# Fitting a helical minibinder to a jellyfish rhodanese-like protein

How can one small protein cover exposed hydrophobic side chains while accommodating the acids and bases beside them? Burying a greasy surface is favorable, but burying a charge without a partner is costly. That is the problem at this site on thiosulfate sulfurtransferase/rhodanese-like domain-containing protein 3, isoform X1, from Rhopilema esculentum.

Target sequence: MIRAAFFILNLILVAHAGSKEEPPIGVTVEQLFELMRSEDVTLIDVREPWELSVMGKIAGSTNIQGWKLKYALSLSSGEFKKRYGISLPAKNDCNLIFHCATGGRSLKAVTLARQMGWYCSRHLLGGFKAWKEYFE

Starting binder, 72 residues: MPPGSQDALSRRLDRLLARYRRRRARRGEEEDEEFDEEDAEDIREFLAQYIATPEELQRFLDAFERYLEENP

Predicted structure:
């Protein structure tokens, strides 16, 4: 059993009285901040590099442009580490989290990642805009 | 419409995004990628909600154009 996916499914089953179609795939800014303080989070910024240059980035994030993501997630662990400087997350990792400007591109990113086997990956609701608004 | 108006700056953004998409196609990146109109709309929505003044938007667009010039 993928431990993180099992944990998420159990939380959903305990938390609601009615049927839901899928486990939540989003995190709020507050949840992401808490995760980053307490756990080993892999935060992937799928924005284009000029957006980071002009608007800034979330500290600790790694930029992988959304259009490169399928290629990036197809690399071996060694090649991924060599190219991006971080470990490729394990398939059962619930702390693989994507973000973009407002959430649109990162929803596409997390959808792709789940299709490729990262079933517990999530994305930041409201994106960089929400992060900036929370922290000023 | 005056230069530097919101409409003029919005059209400039659209032209720069189109130029960026053509650059990616030229570099053979289109086949492995999904930078499409929905991705462009996410950028436009962010800018419409985050950038408060035409001057800020113009500065952003200048930086974006500079990026394209430096990364042909």
């Amino acid at each position: 059993m993928i431990r993180a996916a099992f944990f998420i499914l159990n939380l959903i089953l305990v938390a609601h009285a009615g049927s839901k179609e899928e486990p939540p795939i989003g995190v709020t800014v507050e949840q992401l901040f808490e995760l980053m303080r307490s756990e080993d989070v892999t935060l992937i910024d799928v924005r284009e590099p000029w957006e980071l240059s002009v608007m800034g980035k979330i500290a600790g994030s790694t930029n992988i442009q959304g259009w490169k993501l399928k290629y990036a997630l197809s690399l071996s662990s060694g090649e991924f580490k060599k190219r991006y400087g971080i470990s490729l997350p394990a398939k059962n990792d619930c702390n693989l989290i994507f973000h973009c400007a407002t959430g649109g591109r990162s929803l596409k990113a997390v959808t792709l990642a789940r299709q490729m086997g990262w079933y517990c990956s999530r994305h930041l609701l409201g994106g960089f805009k929400a992060w900036k608004e929370y922290f000023e | 419409m005056p230069p530097g108006s919101q409409d003029a700056l919005s059209r400039r953004l659209d032209r720069l995004l189109a130029r960026y998409r053509r650059r990616r196609a030229r570099r053979g990146e289109e086949e492995d990628e999904e930078f499409d109109e929905e991705d462009a709309e996410d950028i436009r929505e962010f800018l419409a909600q985050y950038i408060a003044t035409p001057e800020e938007l113009q500065r952003f667009l200048d930086a974006f154009e500079r990026y394209l010039e430096e990364n042909p």

All structures and outcomes here come from a prediction model, and real binding may differ. Each round mutates the binder and is compared with the working design, the best so far.

## Helix 2 and the charged patch

Problem: What does Phe35→Asp/Asp39→Tyr do in helix 2?

Solution: It brings a large predicted gain and becomes the working design. Binder Phe35 lay against target Glu48, whereas Asp35 forms a salt bridge with target Lys108. Binder Tyr39 gives up the aspartate's bridge to Lys108, keeps contact with Arg105, reaches Glu48 and Glu51, and both packs against and hydrogen-bonds to Trp50. Binder Glu38 also takes over from Asp36 in pairing with Lys108. The lysine thus keeps acidic partners while more of the target is covered, though neither mutation can be credited alone.

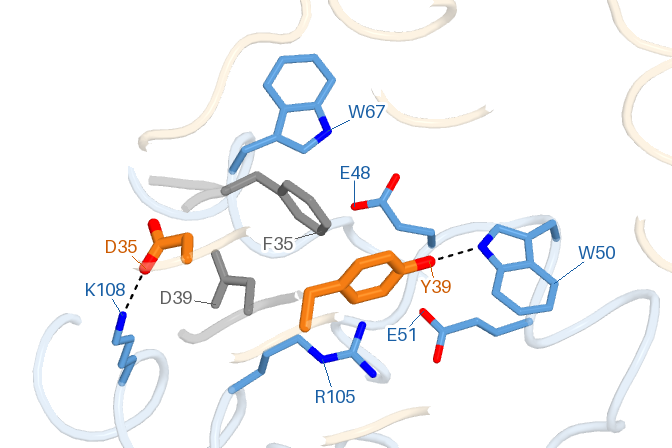
Phe35→Asp/Asp39→Tyr near target Glu48, Trp50, Arg105 and Lys108, with old side chains gray, new ones orange and target residues blue. In every panel, a dashed line is a polar contact in that particular model; the text counts only contacts that most of the models share.

## Around target Trp50

Problem: How does Glu29→Asp/Tyr50→His/Phe60→Trp fare, spanning a loop and helices 2 and 3?

Solution: The modelled interaction gets much weaker, and the binder cannot be placed reliably. In the working design, Glu29 touches target Trp67, Tyr50 touches Lys132, and Phe60 covers Trp50, Val54 and Met55. A larger ring might crowd that hydrophobic patch, but the cause is unresolved.

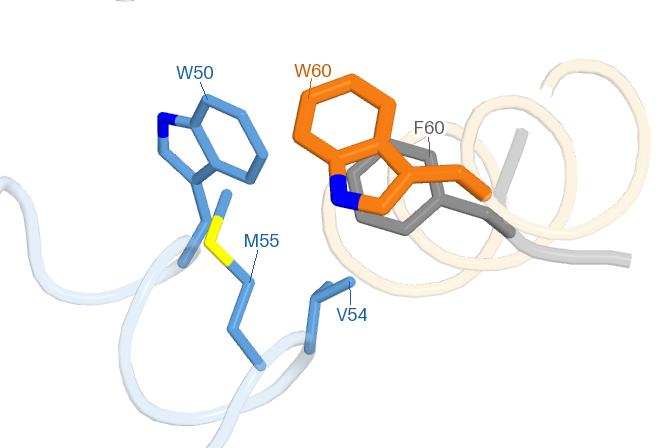
Phe60→Trp beside target Trp50, Val54 and Met55.

Problem: What follows from Phe64→Leu in helix 3?

Solution: Predicted affinity decreases sharply. Both side chains rest on target Trp50, so no lost partner explains it. A flat ring may fit the indole better than a branched chain does, at least in this version of the binder.

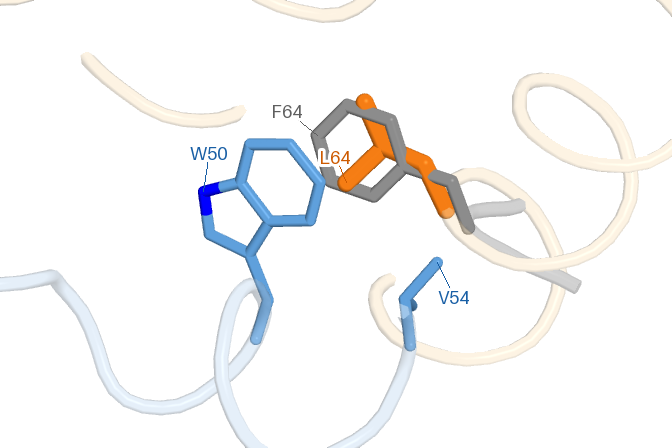
Phe64→Leu with target Trp50 and Val54.

Problem: What about Leu17→Val in helix 1?

Solution: The result is a large predicted loss. Leucine only grazes target Trp50, and the shorter valine has no consistent contact with the target. So marginal a contact hardly explains the drop, and leucine may also support the binder's own helical packing.

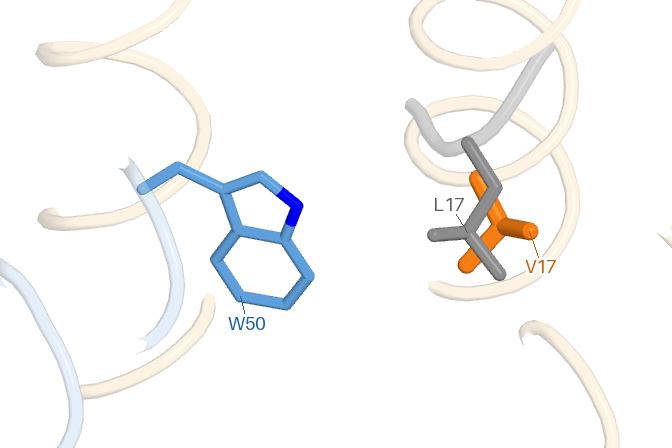
Leu17→Val near target Trp50.

## Helix 2 and its flanks

Problem: What happens with Asp42→Trp, midway along helix 2?

Solution: Modelled binding weakens greatly, leaving no trustworthy pose. Binder Asp42 hydrogen-bonds to target Thr102, including its backbone, and forms a salt bridge with Arg105. A bulky, neutral indole cannot reproduce that network, which suggests this spot needs a compact acid.

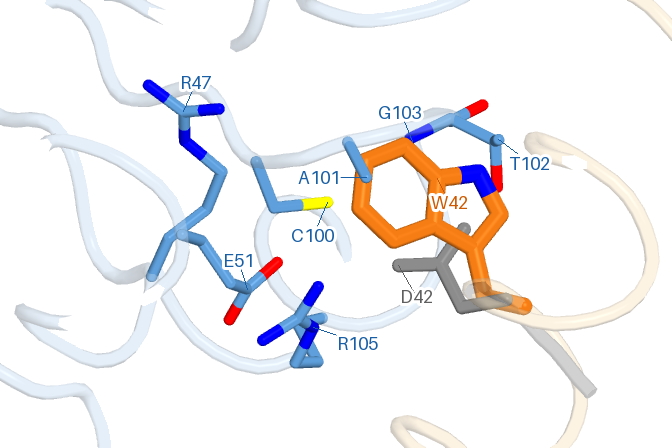
Asp42→Trp, laid onto the earlier design's pose, near target Ala101, Thr102 and Arg105.

Problem: Where does Glu29→Asn/Tyr39→His/Tyr67→Phe lead, in the loop and helices 2 and 3?

Solution: It leads to a predicted loss. Binder Asn29 still touches target Trp67, and binder Phe67 keeps the tyrosine's contacts with Pro49, Trp50 and Ser53. His39 retains most of Tyr39's partners, trading packing on target Glu51 for a hydrogen bond. These small differences do not explain the decline.

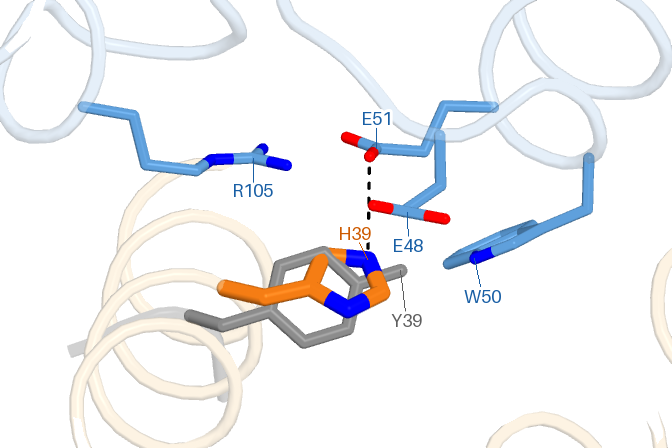
Tyr39→His among target Glu48, Trp50, Glu51 and Arg105.

Problem: What is the effect of Glu45→Asp/Phe46→Gln in helix 2?

Solution: Predicted affinity falls steeply. The shorter Asp45 no longer reaches target Thr102. Binder Phe46 lay among target Met55, Phe128, Lys129 and Lys132, while glutamine touches only Met55 and Ala101. A polar amide probably suits this hollow, lined partly by the lysines' hydrocarbon stems, less well than a ring, although the mutations are not separated.

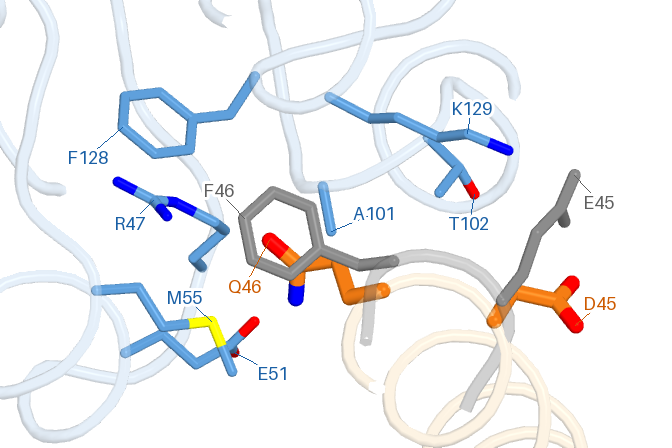
Glu45→Asp/Phe46→Gln near target Met55, Thr102, Phe128 and Lys129.

Problem: How does Phe46→Trp/Gln49→Glu perform, toward the end of helix 2?

Solution: The modelled interaction becomes far weaker. Binder Trp46 keeps target Met55 and Lys129 but loses Phe128 and Lys132. Glu49 still touches Lys129, yet puts a negative charge near target Glu133, where glutamine was neutral. Repulsion is a plausible contributor, though its share is unknown.

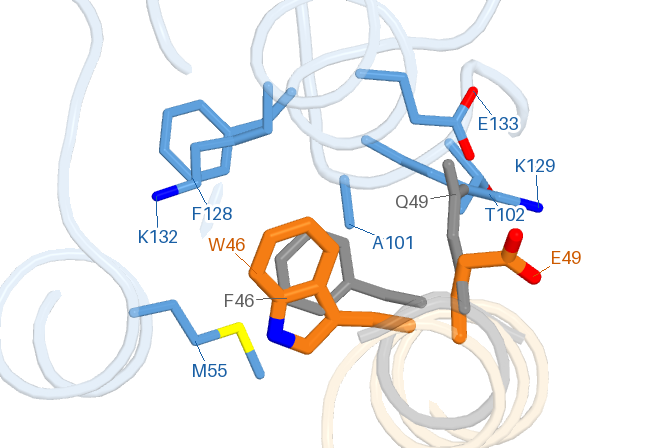
Phe46→Trp/Gln49→Glu with target Met55, Lys129, Lys132 and Glu133.

Problem: Back in helix 1, what does Leu17→Met do?

Solution: Predicted affinity decreases, though less than with valine. Methionine brushes target Trp50 as lightly as leucine does, and binder Glu38 adds packing on Lys108. The contacts offer no explanation, but both substitutions are consistent with leucine's shape mattering within the binder.

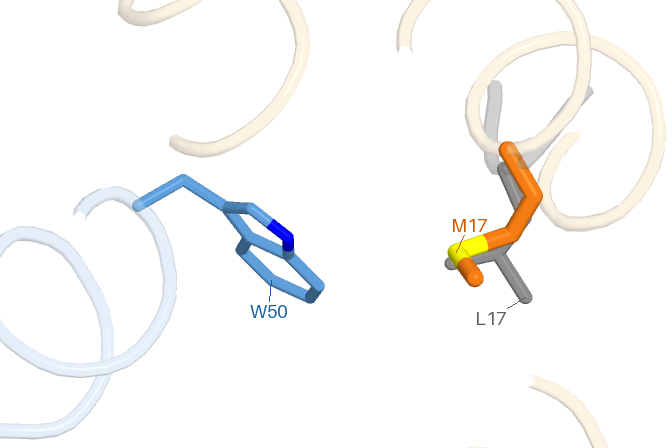
Leu17→Met near target Trp50.

Problem: What comes of Tyr39→Ile/Ile43→Val/Glu45→Arg, all in helix 2?

Solution: A predicted gain makes this the working design. Ile39 keeps target Glu48 and Arg105 but releases Trp50 and Glu51. Val43 stays on Trp50 while leaving Glu51 and Met55. Arg45 adds a hydrogen bond to target Thr102, and binder Asp42 now packs on Ala101 and bonds to its backbone. Smaller side chains may let the helix settle against this target loop, but the gain belongs to the set.

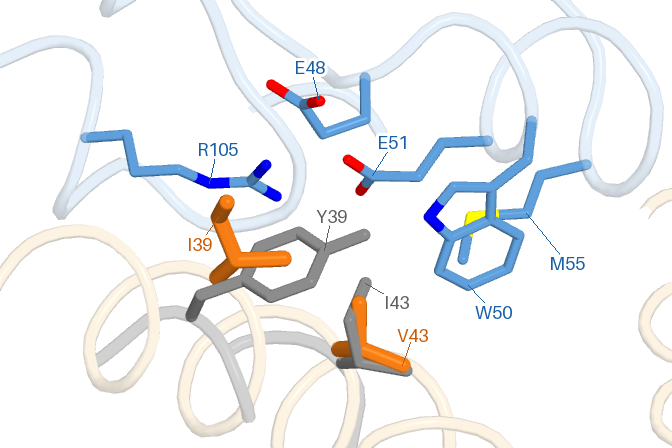
Tyr39→Ile/Ile43→Val near target Glu48, Trp50, Glu51 and Met55.

## The aromatic positions of helices 3 and 2

Problem: What does Tyr67→Trp change in helix 3?

Solution: The modelled interaction gets stronger, and the mutation is carried forward. Like tyrosine, the binder's new tryptophan packs on target Pro49 and Trp50, but it turns simple contact with Ser53 into a hydrogen bond. Binder Val43 also picks up target Glu51. An indole seems well suited here, offering a broad face and a hydrogen-bond donor together.

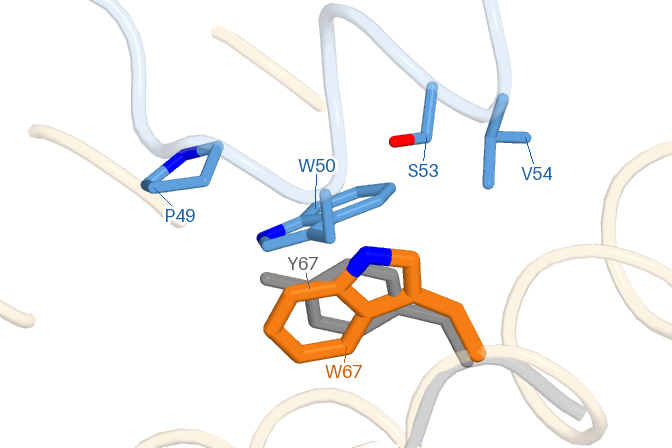
Tyr67→Trp beside target Pro49, Trp50 and Ser53.

Problem: How does Glu31→Ala/Phe46→Trp/Ala63→Arg compare, across the loop and helices 2 and 3?

Solution: Predicted affinity is essentially unchanged, so the working design stays. Ala31 keeps the glutamate's contact with target Trp67. Trp46 exchanges target Phe128 and Lys132 for Thr102, and Arg63 only skims Val54, where alanine packed. Meanwhile, binder Glu29 leaves the like-charged target Glu48 and pairs with Lys68, so benefits and costs may cancel.

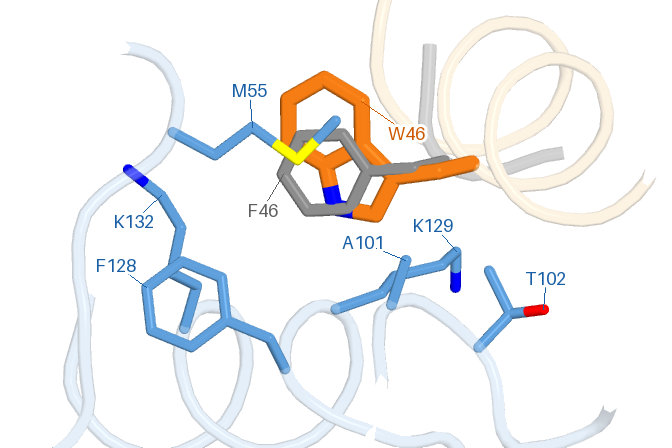
Phe46→Trp near target Met55, Thr102, Phe128 and Lys129.

Problem: And what of Glu31→Ala/Phe46→Trp/Phe64→Leu?

Solution: The prediction again holds level, and nothing is adopted. Ala31 still touches target Trp67, binder Glu29 again finds Lys68, and Trp46 this time keeps all of phenylalanine's partners. Leu64 remains on target Trp50. Its earlier penalty is absent or offset here, so the value of a ring at 64 appears to depend on context.

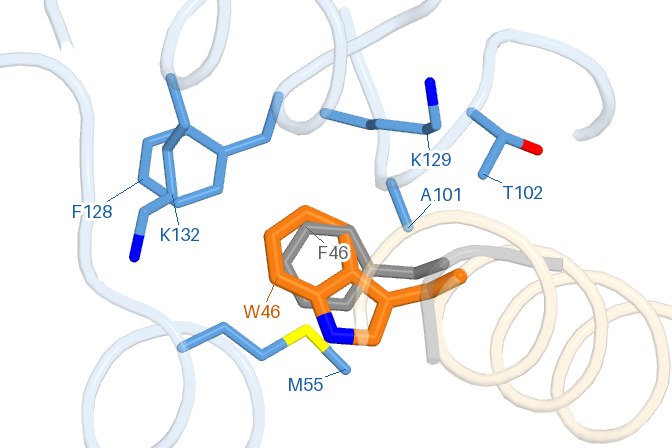
Phe46→Trp among target Met55, Phe128, Lys129 and Lys132.

Problem: What results from Asp32→Pro/Glu38→Asp/Phe46→Trp, in the loop and helix 2?

Solution: There is a large predicted loss. Neither residue at binder position 32 holds a contact with the target, and Asp38 preserves the salt bridge to Lys108. Trp46 again trades target Phe128 and Lys132 for Thr102, a pattern tolerated earlier. The contacts leave the loss unexplained, though proline's rigidity or aspartate's poorer helix propensity could contribute.

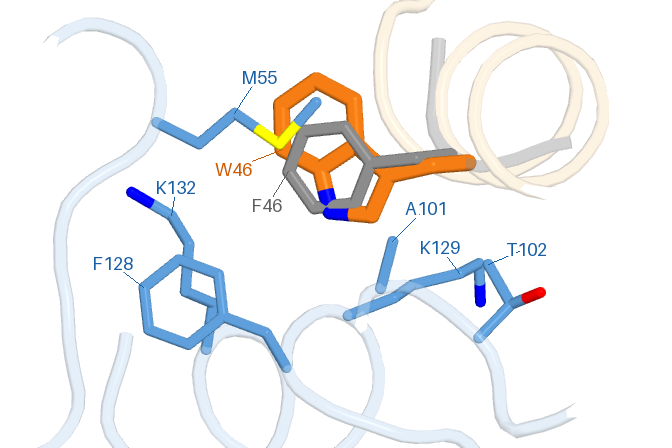
Phe46→Trp with target Met55, Ala101, Thr102 and Lys129.

## The binder loop and the polar rim

Problem: What does Arg24→Tyr/Glu29→Phe/Glu38→Asp do, from helix 1 through to helix 2?

Solution: Modelled affinity drops markedly. Tyr24 lies on target Trp67, giving up arginine's salt bridge to Glu48. Phe29 packs on target Trp67 and Lys68, removing a like-charge contact with Glu48 but losing a backbone hydrogen bond to Trp67. Asp38 still pairs with Lys108. Aromatic packing may not repay the lost polar bonds, though Glu38→Asp, shared with the previous round, is also suspect.

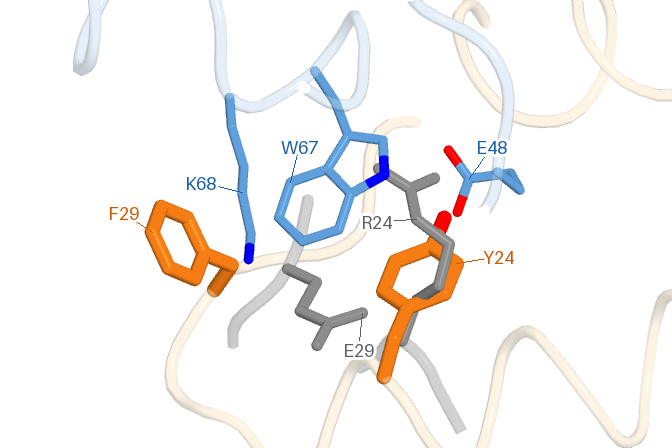
Arg24→Tyr/Glu29→Phe near target Glu48, Trp67 and Lys68, with the old binder laid onto the new pose.

Problem: How does Glu29→Lys/Asp35→Phe/Arg45→Gln turn out, in the loop and helix 2?

Solution: The modelled interaction weakens. Lys29 loses the glutamate's hold on target Trp67, while Gln45 keeps the hydrogen bond to Thr102. Phe35 abandons target Lys108 for Gly66 and Trp67, although binder Glu34 now pairs with the lysine. The changes at 29 and 35 seem the likelier causes, but neither is isolated.

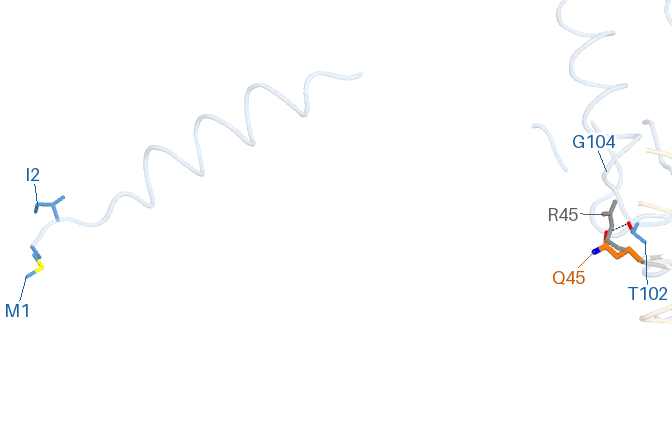
Arg45→Gln near target Thr102 and Gly104.

## What this target wants from a binder

The best design overall carries Phe35→Asp/Asp39→Ile/Ile43→Val/Glu45→Arg/Tyr67→Trp. It has a confidently modelled interface and a large predicted gain over the start.

Final sequence: MPPGSQDALSRRLDRLLARYRRRRARRGEEEDEEDDEEIAEDVRRFLAQYIATPEELQRFLDAFERWLEENP

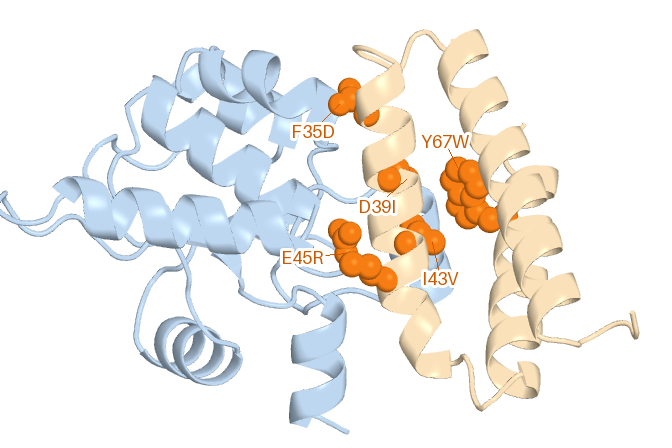
The final complex, with the target pale blue, the binder pale orange and side chains that differ from the start as orange spheres.

The predictions favor hydrophobic cover for target Trp50, Val54 and Met55, supplied by binder Val43, Phe60 and Phe64, with a tryptophan at 67 that also bonds to Ser53. Binder position 46 suits an aromatic ring against target Met55 and Phe128: phenylalanine is the dependable choice, and tryptophan is tolerated in some combinations. Position 39 does well with isoleucine beside target Glu48.

Around this core, the model favors matched polar groups. Binder Asp42 engages target Ala101, Thr102 and Arg105, Arg45 donates a hydrogen bond to Thr102, Asp35 and Glu38 pair with Lys108, and Arg24 pairs with Glu48.

The clearest predicted liabilities are bulk at binder position 42, replacing Leu17 and, depending on context, losing the ring at 64. Combined mutations give weaker warnings against a polar residue at 46, an acid near target Glu133, shortening binder Glu38 or replacing Glu29.